The binder covers a patch of a bacterial DinB superfamily protein where several helices present histidines, tyrosines and a methionine. Around them lie an arginine-bearing stretch, a valine-rich loop and a smaller polar loop. The binder is an 87-residue helical miniprotein. All structures and outcomes here come from a structure prediction model, and none was measured in a lab.

Target sequence: MLKESLKTIFSRDLKKLQTEIEQYQNERNIWLTDHNISNSAGNLCLHLVGNLNTYIGKELGKTEYIRDRPLEFSLKDVPRAELVHKIEATIQMVNDTLNDLTEDDLNRDYPAVKVVEGGSSTGFMLIHLAAHLGYHLGQINYHRRLLDL

Starting binder: SAALRLLRAMVEEMEGLLEAGRSDDAMAYIKDNKEELAEAFADVYLNGKGDPEAKKVVSRLYFIEDLLDGQDDLLDPSYFAEVVARR

Co-folded model of the target and the binder:
Amino acid sequence: MLKESLKTIFSRDLKKLQTEIEQYQNERNIWLTDHNISNSAGNLCLHLVGNLNTYIGKELGKTEYIRDRPLEFSLKDVPRAELVHKIEATIQMVNDTLNDLTEDDLNRDYPAVKVVEGGSSTGFMLIHLAAHLGYHLGQINYHRRLLDL
Amino acid sequence: SAALRLLRAMVEEMEGLLEAGRSDDAMAYIKDNKEELAEAFADVYLNGKGDPEAKKVVSRLYFIEDLLDGQDDLLDPSYFAEVVARR
């Protein structure tokens, strides 16, 4: 039950992320920052891609993904088509990885970084990652609504 | 290296605070030490390529940063990218 719920939430929210990026009327506005908005939607998108490809793809799915977090926040003007491609690849990776996990796998300790107070299980880590995706998706939605003028 | 030993010690301090449920204290630790943390990270990031221990410490730091994302300007990930770019 938890695995299927997580698959649904990740698929739903990553598709929303793709739609948000596609909805910018002016592609360059994806990269805007402003007085109180220090991270553009483009950087947050790259950040989500790096986060999920690391803590789901590499650590659970055993992909060869190599994360460069500083680059996630220093890149600018990555073409929209490239961002959409990265989101699509991330959707596929999450689906493939979660399909291979059992409910017993979710009850085991997450195999990499220490998980915070409240849980050490892979299931808890996946819940955390889904919440993290939702948090930044909300930031991106408001970035678009406020700055895509 | 000295930068790696320092970075590992700082990461361990933050992990201890987070495991104890003391997220506000972990945030304060980062704020109080942000320059030292960023400089140690930049050294390890630029000079620790190929060192398995450096990779592990960096991965642990990235998770902490992701966990604390958006809590405060001092934890803005763009600051760390700027320090790396200056080097």
């Amino acid at each position: 039950m938890l695995k299927e719920s997580l698959k649904t939430i990740f698929s739903r929210d990553l598709k929303k992320l793709q739609t948000e990026i596609e909805q910018y009327q002016n592609e360059r506005n994806i990269w805007l920052t402003d007085h109180n908005i220090s991270n553009s939607a483009g950087n947050l998108c790259l950040h989500l891609v790096g986060n999920l490809n690391t803590y789901i793809g590499k650590e659970l799915g055993k992909t060869e993904y190599i994360r460069d977090r500083p680059l996630e926040f220093s890149l600018k003007d990555v073409p929209r088509a490239e961002l959409v491609h990265k989101i699509e690849a991330t959707i596929q990776m999450v689906n493939d990885t979660l399909n291979d996990l059992t409910e017993d796998d979710l009850n085991r300790d997450y195999p990499a970084v220490k998980v915070v107070e409240g849980g050490s299980s892979t299931g808890f880590m996946l819940i955390h990652l889904a919440a993290h995706l939702g948090y930044h998706l909300g930031q991106i939605n408001y970035h678009r609504r406020l700055l895509d003028l | 290296s000295a930068a790696l030993r320092l970075l590992r010690a700082m990461v361990e301090e933050m992990e201890g605070l987070l495991e104890a449920g003391r997220s506000d204290d972990a945030m304060a630790y980062i704020k109080d030490n942000k320059e030292e943390l960023a400089e140690a990270f930049a050294d390890v990031y630029l000079n620790g390529k190929g060192d398995p221990e450096a990779k592990k410490v960096v991965s642990r730091l990235y998770f902490i940063e992701d966990l604390l994302d958006g809590q405060d300007d001092l934890l803005d990930p763009s600051y760390f990218a700027e320090v790396v770019a200056r080097r």

Each variant is made from the best design so far, the working design, and compared with it.

## Variant 1: E19A/L67F

Consider E19A/L67F. Binder Glu19 forms a salt bridge with target Lys114, while binder Leu67 grazes target Val116 and His128. Predicted affinity rises, and this becomes the working design.

Ala19 rests against target Val115, and their backbones hydrogen bond. Phe67 reaches target Val116, Phe124 and His128. A closer fit to the valine loop may outweigh the lost salt bridge, though neither replacement can be credited alone.

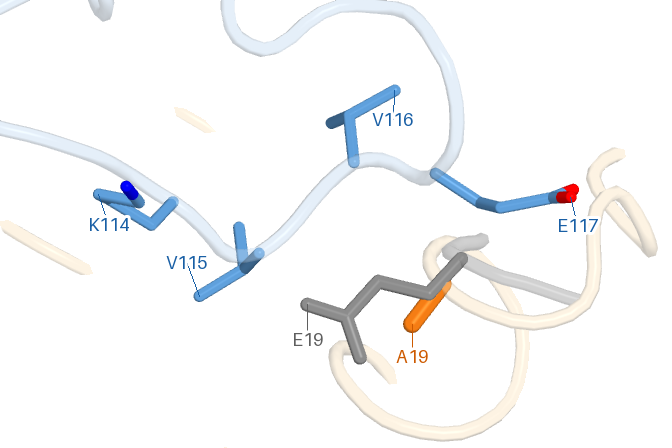
E19A beside target Lys114, Val115, Val116 and Glu117, with the old side chain gray, the new one orange and target residues blue. Here and below, any dashes link polar atoms that lie close in one sampled model; a bond that most other predictions lack is treated as absent in the text.

## Variant 2: E65D/D66F

Binder Glu65 pairs with target Arg69. Binder Asp66 pairs with target Arg67 and Arg69, hydrogen bonds to Asn51 and touches Tyr55. E65D/D66F is worth a look because it impairs predicted binding, so it is dropped.

Asp65 keeps its salt bridge, and Phe66 spreads across target Asn51, Tyr55, Met125, His128, Leu129 and His132. That extra nonpolar contact apparently cannot repay the loss of a carboxylate between the arginines.

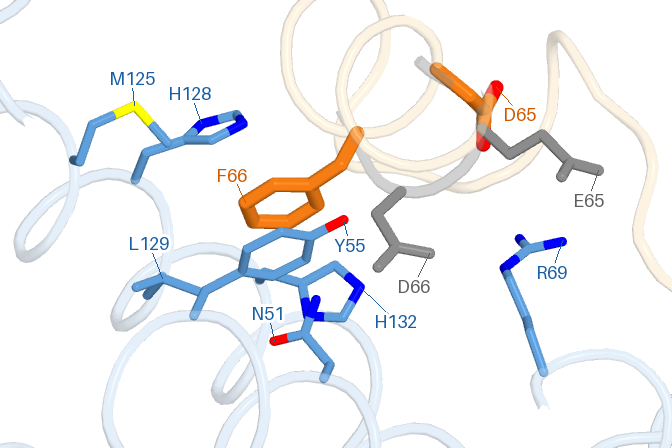
E65D/D66F with target Asn51, Tyr55, Arg69, Met125, His128, Leu129 and His132.

## Variant 3: Y45I/D72L

Binder Tyr45 hydrogen bonds to target Asp68 and lies against Pro70, while binder Asp72 only brushes target Tyr135. After Y45I/D72L, the binder is predicted to bind far more loosely, and the working design stays.

Neither new side chain holds a contact, and binder Asp69 loses hydrogen bonds to target His47 and His132. Isoleucine lacks tyrosine's reach and hydroxyl, which plausibly explains part of the loss.

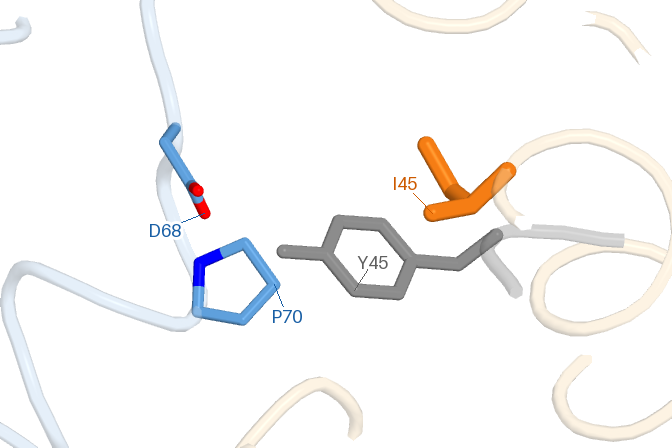
Y45I with target Asp68 and Pro70.

## Variant 4: A19V/Y45E

Binder Ala19 sits against target Val115, and binder Tyr45 against target Asp68 and Pro70. With A19V/Y45E, association is predicted to be less favorable, so neither is kept.

Val19 loses the backbone hydrogen bond, perhaps because its branched side chain crowds the loop. Glu45 finds no lasting partner, and its charge is a poor match for target Asp68.

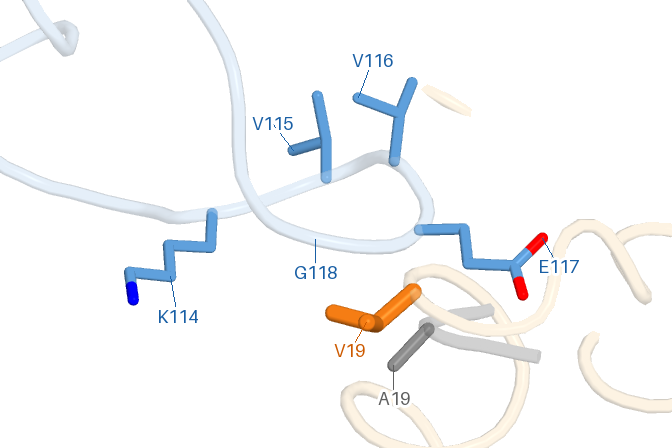
A19V with the target loop from Lys114 to Gly118.

## Variant 5: F41E/Y62T

Consider F41E/Y62T. Binder Phe41 and Tyr62 both touch target Pro70, and Tyr62 also lines Arg69. Predicted affinity falls sharply, and the variant is set aside.

Glu41 has no stable contact, and Thr62 retains only target Arg69. Proline rings sit well against aromatic faces, so removing both of these from Pro70 is a likely cost.

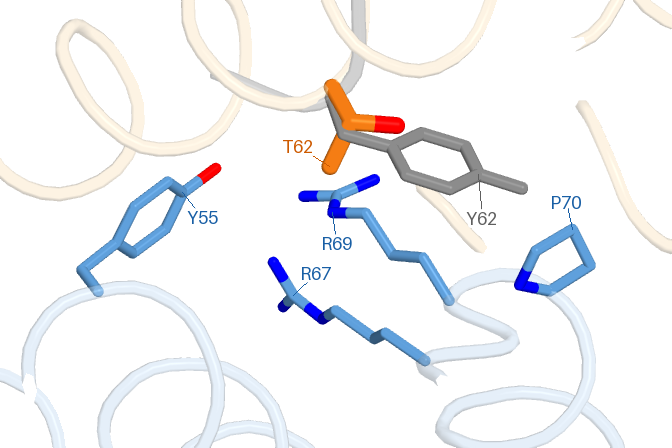
Y62T with target Tyr55, Arg67, Arg69 and Pro70.

## Variant 6: Y62E/F67L

Binder Tyr62 touches target Arg69 and Pro70, and binder Phe67 touches target Val116, Phe124 and His128. Y62E/F67L is worth a look because it improves predicted binding. It becomes the working design, with Ala19 retained.

Glu62 lies along target Arg69, while the restored Leu67 keeps Val116 and His128. Binder Pro77 gains a backbone hydrogen bond to target Arg69. Negative charge may suit the nearby arginines, although Glu62 shows no salt bridge. Tyr62 is evidently dispensable here, pointing back to Phe41 in the previous variant.

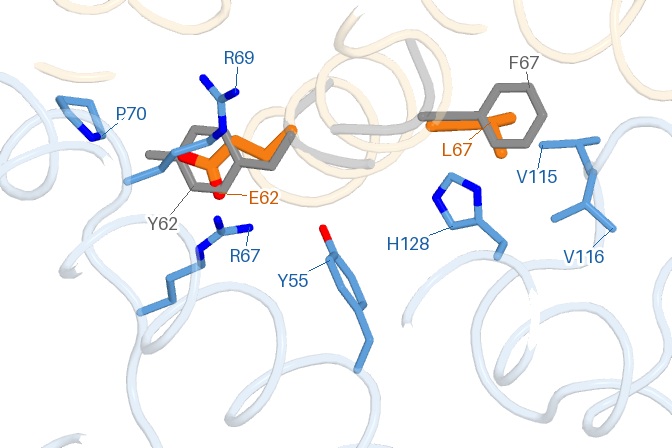
Y62E/F67L with target Tyr55, Arg67, Arg69, Pro70, Val115, Val116 and His128.

## Variant 7: E62M/D66F

Binder Glu62 lines target Arg69, while binder Asp66 pairs with both target arginines and hydrogen bonds to Asn51 and Tyr55. After E62M/D66F, modelled binding is much looser, and both are discarded.

Met62 still touches target Arg69, and Phe66 again lies against the patch around Met125 and His128. However, the binder shifts position, and its Asp69 loses hydrogen bonds to target His47 and His132. Removing both acids probably deprives the arginines of countercharge, and the ring may displace neighboring contacts.

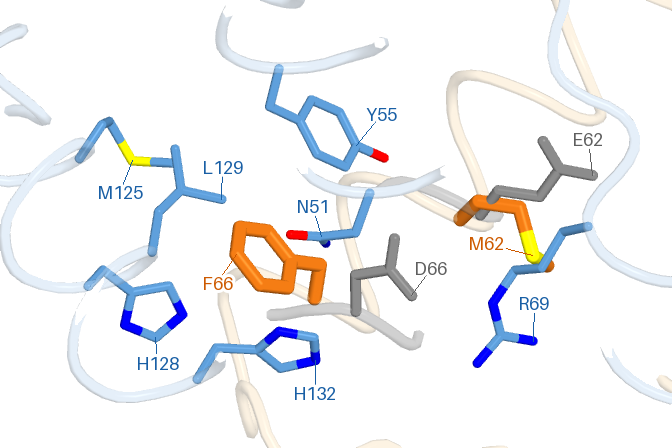
E62M/D66F with target Asn51, Tyr55, Arg69, Met125, His128, Leu129 and His132.

## Variant 8: E65L

Binder Glu65 lies against target Arg69 and forms a salt bridge with it. For the binder carrying E65L, association is predicted to be more favorable, making this the working design.

Leu65 keeps the contact without the charge, and binder Asp76 gains a hydrogen bond to target Asn39. Arginine has a nonpolar stem that leucine can cover. With binder Glu62 and Asp66 nearby, another acid may have been redundant.

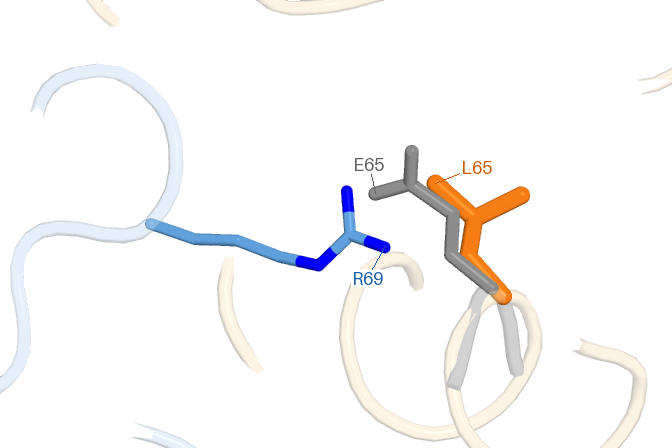
E65L with target Arg69.

## Variant 9: A19E/L67F

Consider A19E/L67F. Binder Ala19 makes its backbone hydrogen bond with target Val115, and binder Leu67 touches target His128. Predicted affinity is essentially unchanged, so the working design stays.

Glu19 trades that bond for contact with target Lys114, while Phe67 reaches Val115, Val116, Phe124 and His128. A loss and a gain may cancel, or both effects may be small.

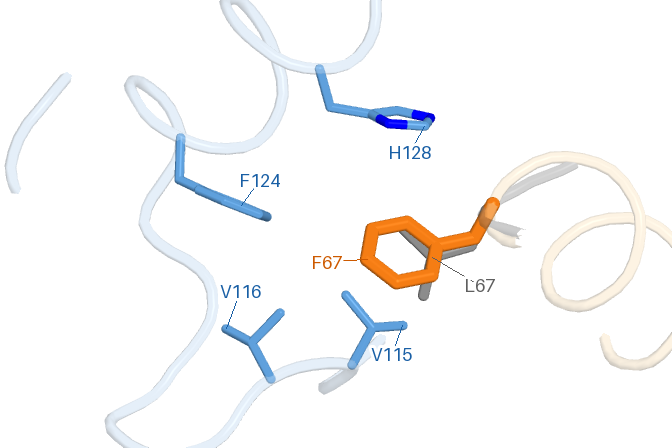
L67F with target Val115, Val116, Phe124 and His128.

## Variant 10: L67N/P77H

Binder Leu67 touches target His128. Binder Pro77 rests on target Phe73, its backbone hydrogen bonded to Arg69. L67N/P77H is worth a look because it severely impairs predicted binding, and it is not kept.

Asn67 and His77 retain those partners, but binder Leu18 loses target Val115 and binder Phe63 loses target Val113. Local contacts explain little here. Possibly asparagine is too polar for its surroundings, or the binder loop needs proline's rigidity.

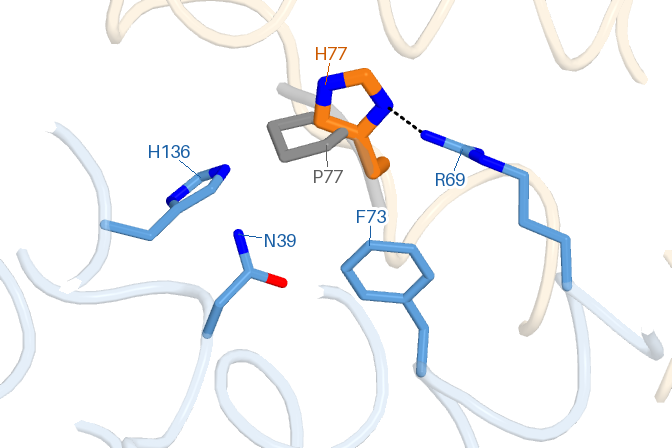
P77H with target Asn39, Arg69, Phe73 and His136.

## Variant 11: L18N/G70A

Binder Leu18 leans on target Val115, and binder Gly70 skims target Tyr135. After L18N/G70A, the binder is expected to bind far more loosely, so both are dropped.

Asn18 makes only glancing contact with target Val116 and Glu117, and Ala70 has no steady partner. Binder Asp69 also loses its bond to target His47. Asparagine suits a valine surface poorly, and alanine may strain a turn that glycine allows.

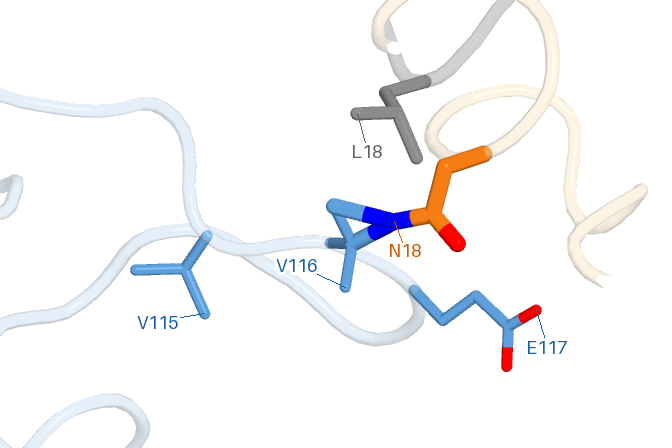
L18N with target Val115, Val116 and Glu117.

## Variant 12: D76S

Binder Asp76 hydrogen bonds to target Ser38 and Asn39. For the binder carrying D76S, predicted association is on par with the working design, which keeps Asp76.

Ser76 bonds to the same residues. Both partners are neutral, so this site seems to need a small polar group rather than a charge.

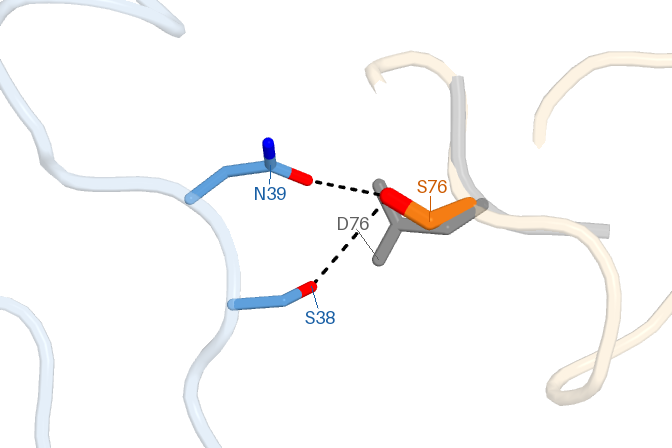
D76S with target Ser38 and Asn39.

## Variant 13: F63L/A81M

Consider F63L/A81M. Binder Phe63 nestles among target Tyr55, Val113, Val115 and Met125, and binder Ala81 touches target Pro70 and Phe73. Predicted affinity drops, and neither replacement is carried forward.

Leu63 keeps target Tyr55 and Val113, while Met81 keeps only Pro70. Binder Ser78 loses target Asn39 and Phe73. Leucine may underfill its site, and methionine may push the binder's last helix away.

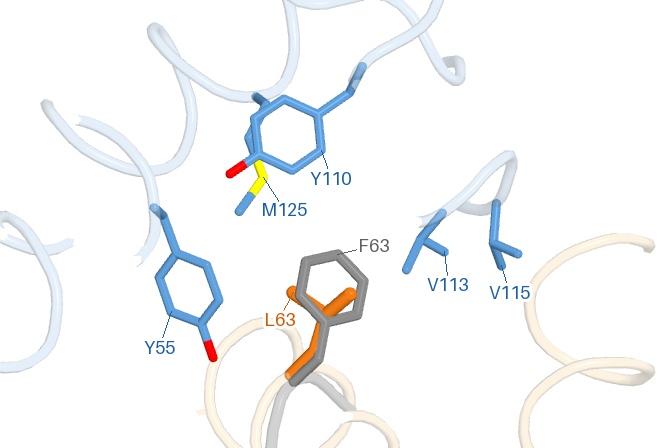
F63L with target Tyr55, Tyr110, Val113, Val115 and Met125.

## Variant 14: F63L/D66G

Binder Phe63 occupies that same nonpolar site, and binder Asp66 engages target Tyr55, Arg67 and Arg69. F63L/D66G is worth a look because it greatly weakens predicted binding, leaving the working design in place.

Leu63 still reaches target Val113, Val115 and Met125, but Gly66 merely approaches His128 and His132. The lost salt bridges are the likeliest additional cost, and glycine may also destabilize the helix.

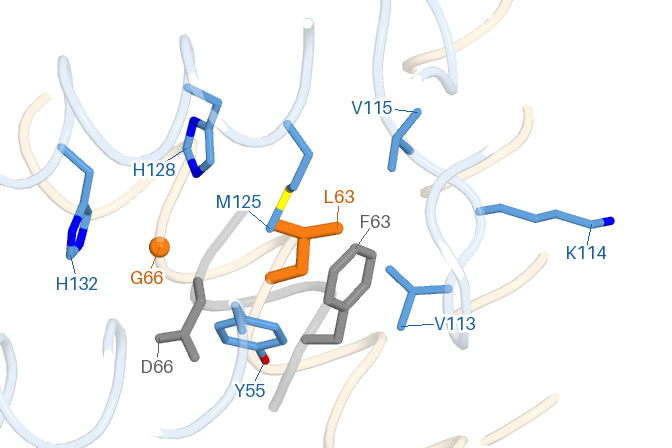
F63L/D66G with target Tyr55, Val113, Lys114, Val115, Met125, His128 and His132.

## Variant 15: D69S

Binder Asp69 hydrogen bonds to target His47, His132 and His136. After D69S, modelled binding is looser, so the aspartate stays.

Ser69 only grazes target His132, Tyr135 and His136. This single replacement isolates the value of Asp69: serine is probably too short to span the histidines, and it lacks a carboxylate's ability to accept hydrogen bonds from several directions.

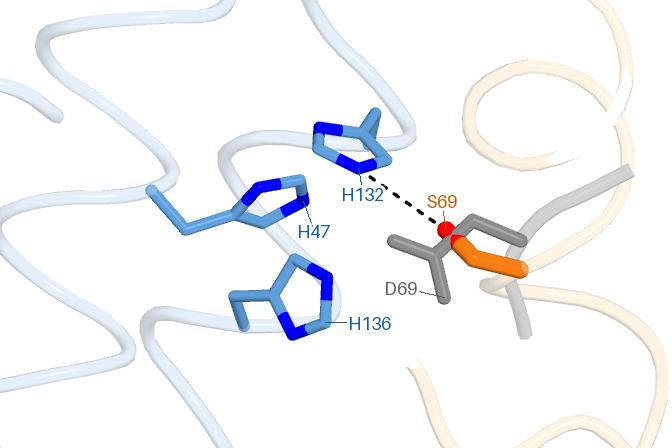
D69S with target His47, His132 and His136.

## Variant 16: F41Y/E62M

Binder Phe41 touches target Pro70, and binder Glu62 lines target Arg69. For the binder carrying F41Y/E62M, association is predicted to be strongly disfavored, and the variant is discarded.

Tyr41 nearly loses the proline, while Met62 stays against the arginine. The added hydroxyl may not fit, and the lost charge may matter, but these modest contact changes do not explain so large a drop.

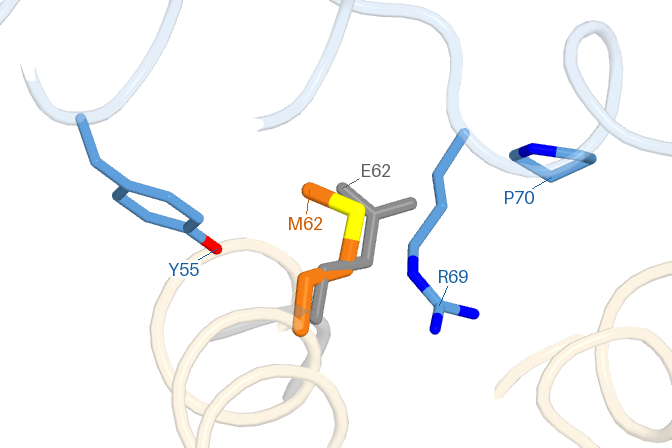
E62M with target Tyr55, Arg69 and Pro70.

## Variant 17: E62L/S78A

Consider E62L/S78A. Binder Glu62 lines target Arg69, while binder Ser78 hydrogen bonds to target Asn39 and touches Phe73. Predicted affinity is lowered, and the working design stands.

Leu62 keeps target Arg69 and Ala78 keeps Phe73, but the hydrogen bond disappears and binder Ala81 loses target Phe73. Either the missing hydroxyl or the missing charge could be responsible.

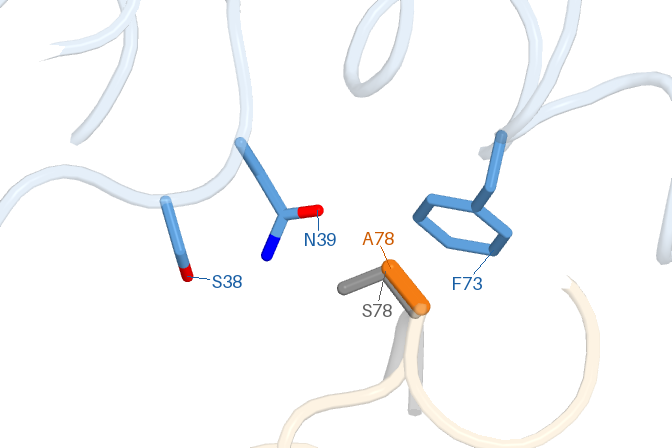
S78A with target Ser38, Asn39 and Phe73.

## What this target wants

The best design is variant 8, carrying E19A/Y62E/E65L. It is predicted to bind far better than the starting design, and its modelled interface is confident.

Final binder: SAALRLLRAMVEEMEGLLAAGRSDDAMAYIKDNKEELAEAFADVYLNGKGDPEAKKVVSRLEFILDLLDGQDDLLDPSYFAEVVARR

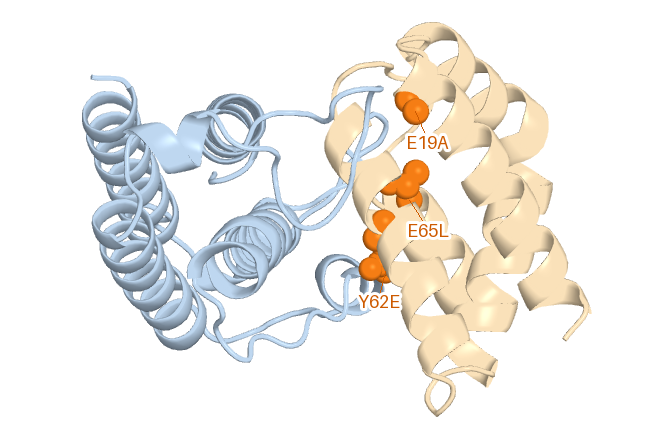
The final complex, with the target pale blue, the binder pale orange and side chains that differ from the start as orange spheres.

The predictions favor binder Asp69 among the target histidines and Asp66 between target Arg67 and Arg69. Beside target Arg69, they favor glutamate at binder position 62 and leucine at 65. Binder position 76 accepts aspartate or serine.

Around this polar center, they favor binder Phe41 and Tyr45 against target Pro70, with Leu18, a small Ala19 and an aromatic Phe63 at the valine loop. Binder position 67 accepts leucine or phenylalanine. Binder Pro77, Ser78 and Ala81 fit against target Phe73, and Gly70 is best retained. These preferences come from paired replacements, so they are less certain than those at 65, 69 and 76.

The predictions argue against removing the acids at binder positions 62, 66 and 69, stripping the aromatics from 41 and 45, putting polar side chains at 18 or 67, and adding bulk at 66 or 81 merely to gain contact.